Changes to a minibinder against an IS200-like transposase domain

The target is a Transposase IS200-like domain-containing protein from Brumimicrobium.

Target sequence: MDNLDQVHCHAWIHCLISTKDETPSIQLHFKEELHELIQATFSSMGSTVRIINSSPTHLNCLFNLNPSKSVQEIIDKVRDVSSQFINSKTGVDKQSIWEEDFSCISVDATNIEEVYSFIRDQEIRNLQNNNISEFSQFLEVHGVDLEAAE

Starting minibinder, 69 residues: MTEQAREDQEFLVKLFKYITKNPEAVEKLSGGTKFMMRKYIRMALAGAVELDPEERALGQAALAILEAQ

Predicted complex (target, then binder):
């Protein structure tokens, strides 16, 4: 039994993970299976996923952080497992699917539903966002108001 | 310039302005987010988008702020 069953910690993290070189590696025909695998991987590391969604080039996850692990450890495992899955579906020989860098922000309790809706609506927002556009929207949902800085 | 390149340039200039005007708010952002900000600013300064001299100076100032934190 994992000692974490006795810890009442509610640290929510929003992570944005991009495919390498903006390659559209996340294909519609396996997207749901991929999301299920990623959710199971988070669970195996003691983290509960509130929502996961993706476009062909970007993955957004909102998850409860396992207090005994770093975000880096969790995302490394998620990227490793998902890369193997994607490579098996596409026949690509074991190349890196994901950019090494990723964005993450802790989410205040008052912002959880807005972040949830942001992730839920990813397909409506844009299936064709490049890395810069997606990062811009990620910043905006977390209160970095680029328009006010004008 | 393509439409996408123009949008990217506009975002990056807004980001430069935000960082220079709000260094304390930026300091509170996660290390991962600040790392990505530095990455995109460095790409812009290396020529990934067109910047005039004033915009370039602003980007250099924004990067210096992030690197000092």
């Amino acid at each position: 039994m994992d000692n974490l069953d006795q810890v009442h910690c509610h640290a929510w993290i929003h992570c944005l993970i991009s495919t390498k070189d903006e390659t559209p590696s996340i294909q519609l025909h396996f997207k749901e299976e991929l999301h299920e695998l990623i959710q199971a991987t988070f669970s195996s590391m003691g983290s509960t996923v509130r929502i996961i969604n993706s476009s062909p080039t970007h993955l957004n996850c909102l998850f409860n952080l396992n207090p005994s692990k770093s975000v880096q450890e969790i995302i490394d495992k998620v990227r490793d497992v998902s890369s193997q899955f994607i490579n098996s579906k596409t026949g690509v020989d074991k190349q890196s699917i994901w950019e090494e860098d990723f964005s993450c922000i802790s989410v205040d309790a008052t912002n959880i539903e807005e972040v949830y809706s942001f992730i839920r609506d990813q397909e409506i927002r844009n299936l064709q966002n490049n890395n810069i556009s997606e990062f811009s929207q990620f910043l905006e949902v977390h209160g970095v108001d680029l328009e006010a800085a004008e | 310039m393509t439409e996408q390149a123009r949008e990217d340039q506009e975002f990056l200039v807004k980001l430069f302005k935000y960082i220079t005007k709000n260094p304390e708010a930026v300091e509170k952002l996660s290390g991962g987010t600040k790392f990505m900000m530095r990455k995109y600013i460095r790409m812009a300064l290396a020529g990934a988008v067109e910047l005039d001299p004033e915009e370039r100076a602003l980007g250099q100032a924004a990067l210096a702020i992030l690197e000092a934190q």

All structures and binding effects here are computed predictions, not measurements.

Step 1. With G31D/Y40H/P53D, the design is predicted to bind worse than the start, which remains the parent (the best design so far). Binder Y40, on helix 3, rests against target I132 and F135, while binder G31 and P53 have no lasting contacts. The variant cannot be placed reliably on the target, so its contacts offer no explanation.

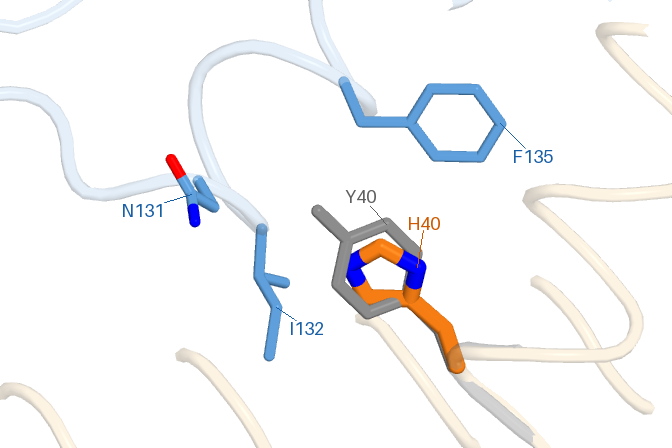
Y40H with the variant laid onto the parent's pose, showing the old side chain in gray, the new one in orange and target N131, I132 and F135 in blue. Here and below, any dashes link polar atoms that lie close in one sampled model; the description keeps to bonds found in a majority of the models.

Step 2. M36F/K39A is predicted to destabilize the complex. On binder helix 3, M36 lies against target D101, F102, S103 and F135, and binder K39 forms a salt bridge with target D101. The variant has no dependable pose. Alanine cannot keep the charge pair, and a rigid ring may fit poorly where methionine can bend.

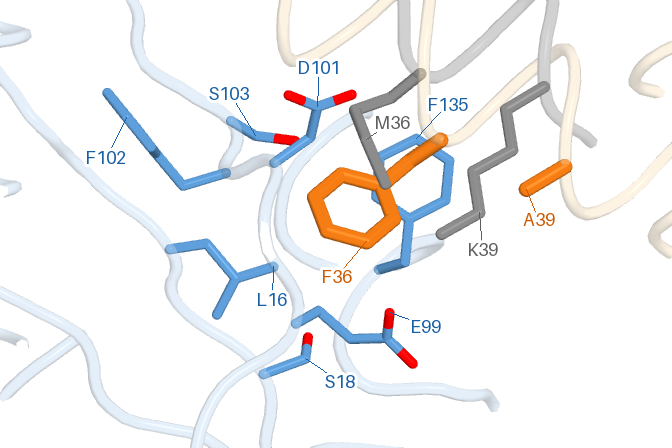
M36F/K39A beside target D101, F102, S103 and F135.

Step 3. Predicted affinity decreases with Y18L/F35Y/M36G. Binder Y18, on helix 1, covers target V144, D145, L146 and A149, and binder F35 meets target D101. The new binding geometry is uncertain, but losing the Y18 ring and the whole M36 side chain plausibly strips packing from both binder helices.

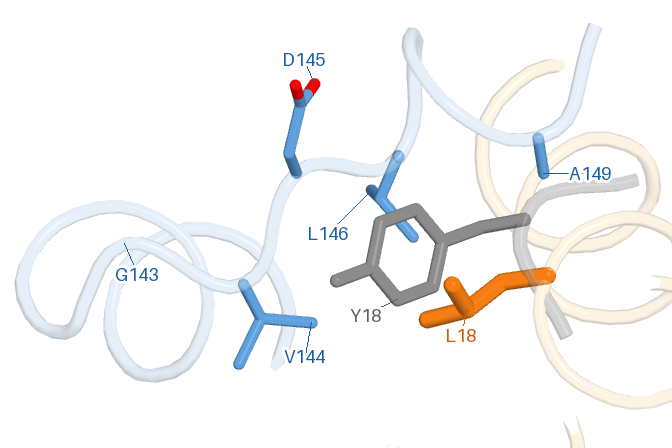
Y18L beside target V144, D145, L146 and A149.

Step 4. D8Y/K14R/T33F is predicted to bind worse. In the parent, binder D8 hydrogen-bonds to target N130, binder K14 pairs with target E147, and binder T33 hydrogen-bonds to the backbone of target C104. No trustworthy pose emerges. Two bulky rings replacing small polar groups could crowd the interface.

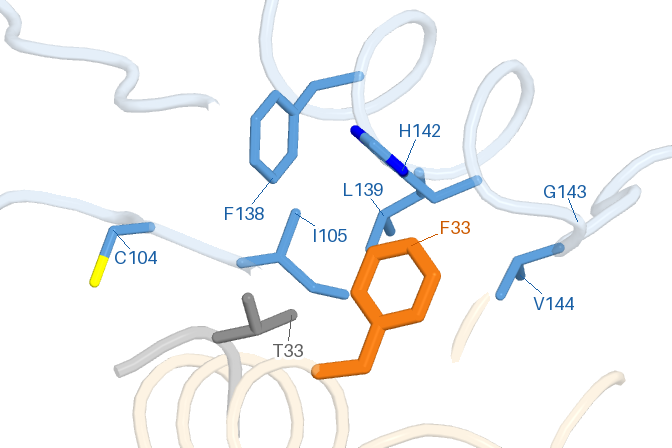
T33F among target C104, I105, F138, H142 and V144.

Step 5. With F11M/L12M/L15V, the modelled interface improves, and this becomes the parent. On binder helix 1, M11 keeps the ring's contacts with target I132, S136 and L146 but gives up F135 and L139. Binder M12 now packs against target I132 and F135, and binder V15 against target F135 and L146, where both leucines only grazed the surface. The binder shifts, bringing its M36 onto target L16 and F138 while losing hydrogen bonds to target N130 and A149. Better distributed nonpolar packing may outweigh those losses, though no single change can take the credit.

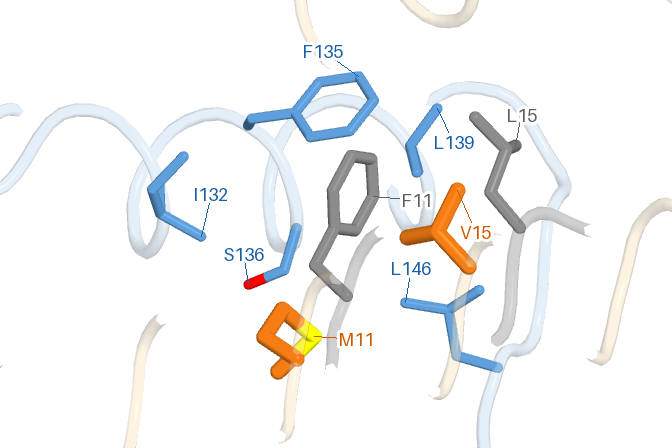
F11M/L15V against target I132, F135, S136 and L146.

Step 6. K21R/T33I increases predicted affinity greatly and is carried forward. In the shifted pose, binder T33 only skims the target, whereas I33 settles against target I105, H142 and V144, a largely nonpolar site that probably prefers a hydrocarbon to a hydroxyl. Binder R21 hydrogen-bonds to the backbone of target A149, where the lysine had lost its hold. Binder Y18 also regains target D145, and binder K39 bonds to target S18. The shares of the two changes are unresolved.

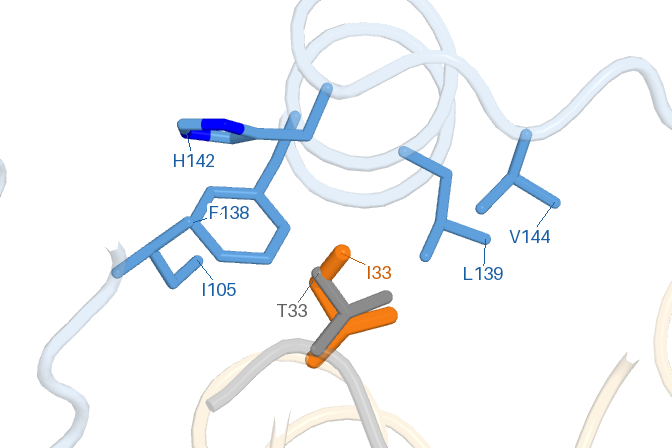
T33I among target I105, F138, L139, H142 and V144.

Step 7. The modelled interface deteriorates sharply with M12Y/L29E/I33V. Binder V33, one carbon smaller than isoleucine, keeps target H142 but loses I105 and V144. Binder Y12 retains target I132 without F135, and binder E29 sets a charge against nonpolar target V144. Thinner hydrophobic packing is a likely cause, especially as binder Y40 and V49 also leave target I132.

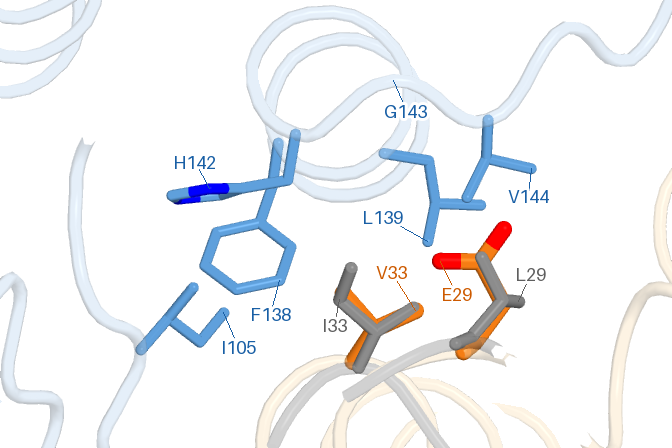
I33V/L29E near target I105, H142 and V144.

Step 8. S30H/M43F is predicted to bind worse than the parent. Both side chains gain contacts: binder H30 presses on target I105, which serine only brushed, and binder F43 reaches target I132. However, binder Y18 loses target D145 and binder R21 loses its bond to target A149, so the added bulk may come at the expense of helix 1.

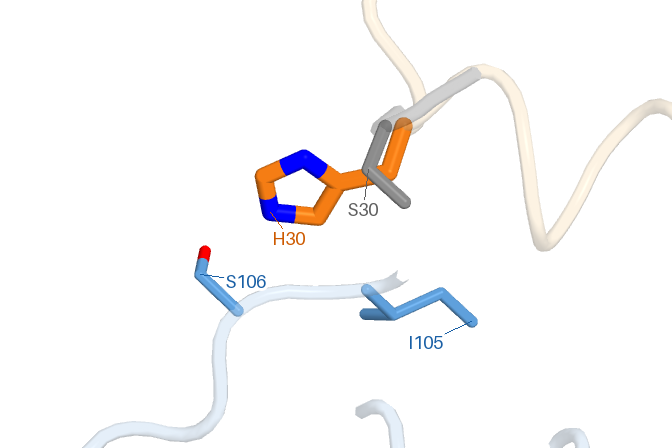
S30H beside target I105 and S106.

Step 9. L29Q/Y40H/E55G is predicted to stabilize the complex and becomes the parent. Binder H40 keeps target F135 but drops the tyrosine's contacts with target N130, N131 and I132. Binder Q29, in a loop, loosens from target V144, and position 55 on binder helix 4 stays clear of the interface. Binder M36 and M37 both gain target F135, so a smaller ring may let helix 3 seat better. Y40H also appears in the unfavorable step 1, with other companions and another parent, so its own effect is unknown.

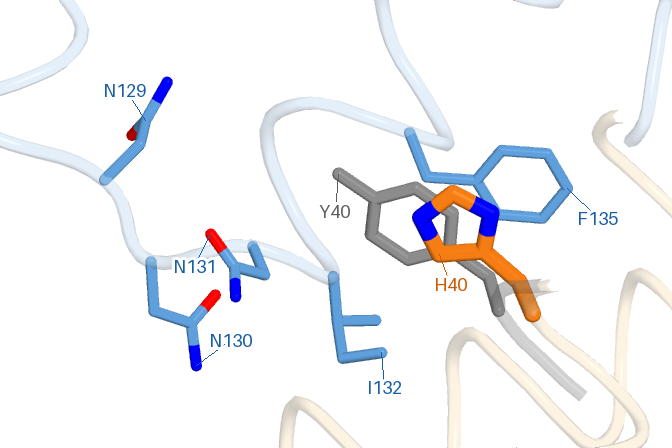
Y40H near target N130, N131, I132 and F135.

Step 10. Predicted affinity decreases steeply with D8I/R21Q/H40Q. The parent's D8 has its hydrogen bond to target N130 again, and isoleucine cannot make it, although it still touches target I132. Binder Q21 loses the backbone bond to target A149, while binder Q40 stays on target F135. Releasing polar anchors toward both ends of helix 1 may account for the drop.

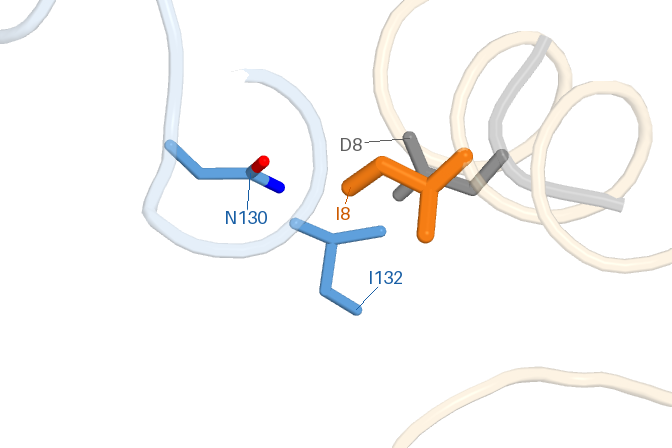
D8I beside target N130 and I132.

Step 11. M11F/R21K/Q29K leaves predicted affinity about unchanged, and the parent stays. Binder F11 trades target I132 for F135 and L146, binder K21 loses the bond to target A149, and binder K29 remains at the fringe of target V144. Binder V15 and Y18 also lose some packing. The ring's gains may offset these losses, or each effect may be small.

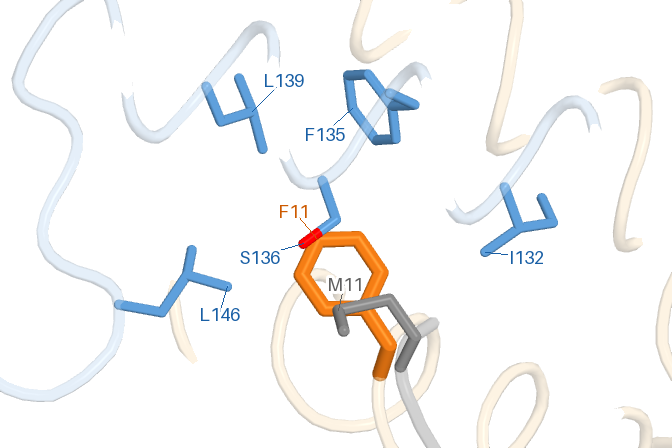
M11F against target I132, F135, S136 and L146.

Step 12. D8T/K39Y/H40F is predicted to destabilize the complex severely. It replaces the binder's hydrogen-bonding partners for target N130 and S18, along with the histidine on target F135. The variant has no reliable placement, so lost polar bonds and aromatic crowding on helix 3 are only possible explanations.

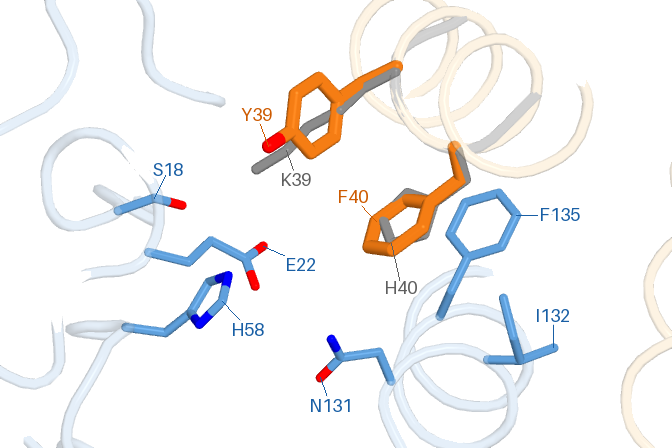
H40F/K39Y with the variant laid onto the parent's pose, near target S18, E22, I132 and F135.

Step 13. With D8T/M36V/M43K, the modelled interface deteriorates. Binder V36 holds target F135 and F138 but falls short of target L16 and S103, which methionine reaches. Binder T8 loses the bond to target N130. A new salt bridge from binder K43 to target E22 apparently does not make up for these losses.

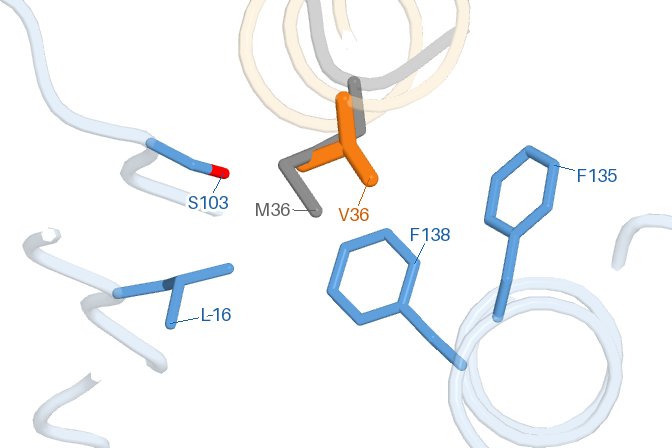
M36V among target L16, S103, F135 and F138.

Step 14. F35N/M37L decreases predicted affinity. Binder F35 lies across target D101, F102 and S103, and asparagine exchanges that packing for hydrogen bonds to target D101 and S103. Binder L37 keeps target F135 and L139 but misses V144. New hydrogen bonds must compete with water, and here they may be worth less than the surface no longer covered.

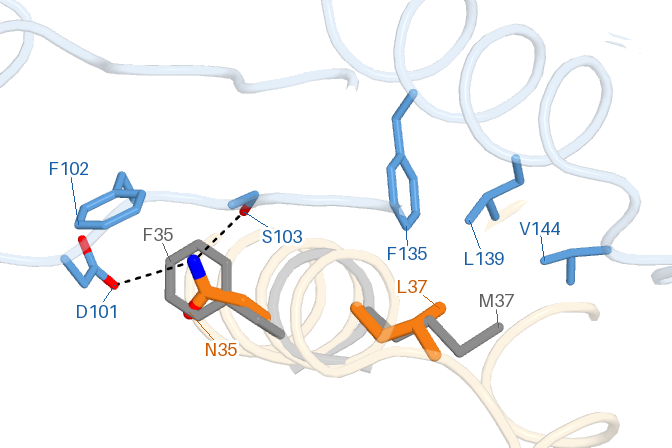
F35N/M37L beside target D101, F102, S103, L139 and V144.

Step 15. K17D/Y18F/I33P is predicted to bind far worse. Binder F18 keeps target V144 and L146 but loses D145 and A149, and binder D17 lacks the lysine's faint touch on target A149. Binder P33 loses target H142, and the backbone bond from neighboring binder G32 to target S103 disappears, as does the bond made by binder R21. Proline may distort the start of helix 3, though the helix 1 losses could matter as much.

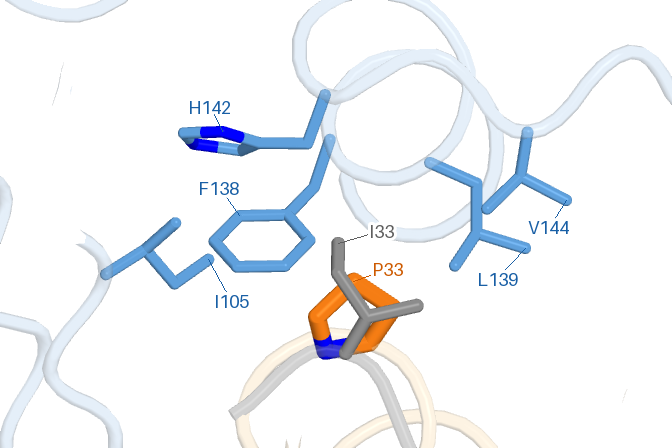
I33P among target I105, H142 and V144.

Step 16. The modelled interface is essentially unchanged by N22G/K28R/P53D, which is not kept. Binder N22 only brushes target A149 and glycine gives up that touch, while binder positions 28 and 53 have no persistent contact before or after. Such peripheral sites seem to tolerate these changes.

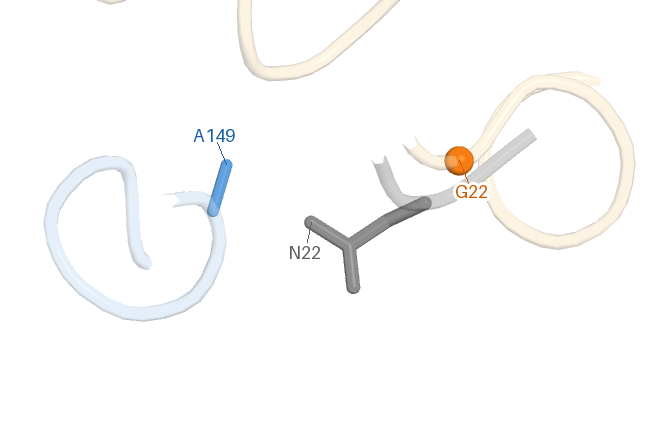
N22G near target A149.

Step 17. Q4M/V15A/R21G brings a large decrease in predicted affinity. Binder A15 retains target L146 but no longer reaches F135, and binder G21 has no side chain to bond to target A149. Binder position 4 stays marginal to target N130. The two truncations are the likelier causes, and glycine may also weaken helix 1.

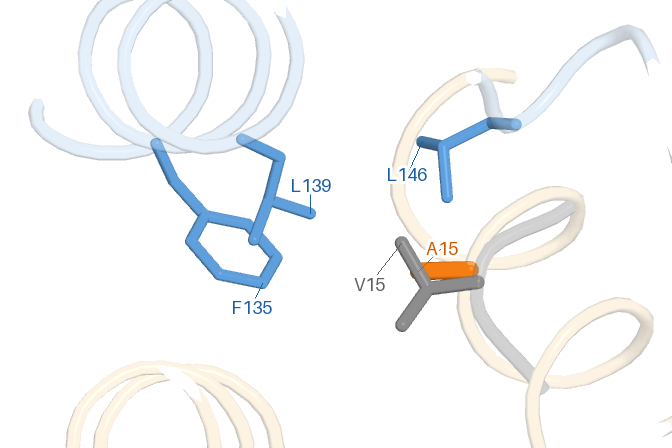
V15A beside target F135, L139 and L146.

Step 18. K14F/Q29G/K39I is predicted to destabilize the complex strongly. Binder F14 leans on target E150 in place of the salt bridge to target E147, binder I39 loses the bond to target S18, and binder G29 leaves target V144. Nonpolar side chains appear to be poor substitutes for lysines facing these polar surfaces.

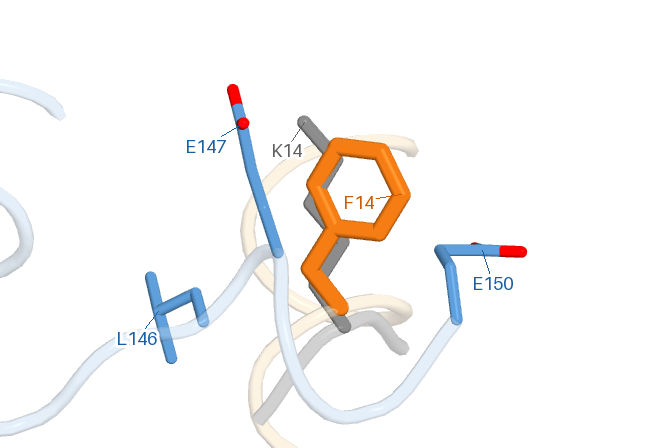
K14F near target L146, E147 and E150.

The best design overall comes from step 9 and carries F11M/L12M/L15V/K21R/L29Q/T33I/Y40H/E55G. It is predicted to bind far better than the start, and its interface is modelled with confidence.

Final sequence: MTEQAREDQEMMVKVFKYITRNPEAVEKQSGGIKFMMRKHIRMALAGAVELDPEGRALGQAALAILEAQ

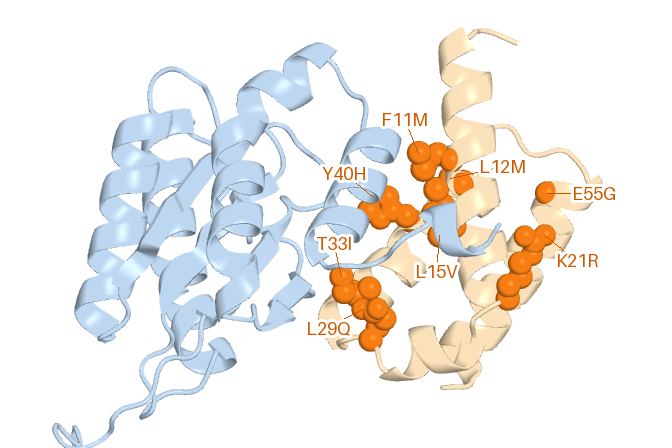
The whole final complex, with the target pale blue, the binder pale orange and the side chains that differ from the start as orange spheres.

The predictions favor a binder whose helices 1 and 3 cover the nonpolar surface formed by target I132, F135, F138, L139, V144 and L146 and reach the strand around target S103 and I105. Because every step combines changes, preferences at single positions are inferences. On binder helix 1, these are medium-sized hydrophobic residues (M11, M12, V15) and the broad ring of Y18, with phenylalanine apparently tolerated at 11. On binder helix 3, they are isoleucine at 33, an aromatic ring at 35, long flexible methionines at 36 and 37, and a compact H40 against target F135.

Around this core, the predictions favor polar anchors: binder D8 to target N130, binder K14 to target E147, binder R21 to the backbone of target A149, and binder K39 to target S18. They disfavor combinations that shorten the binder's V15, I33 or M36, put proline or phenylalanine at 33, or replace D8, K14 or K39. An extra contact at the rim is no guarantee of higher predicted affinity when established contacts are lost elsewhere.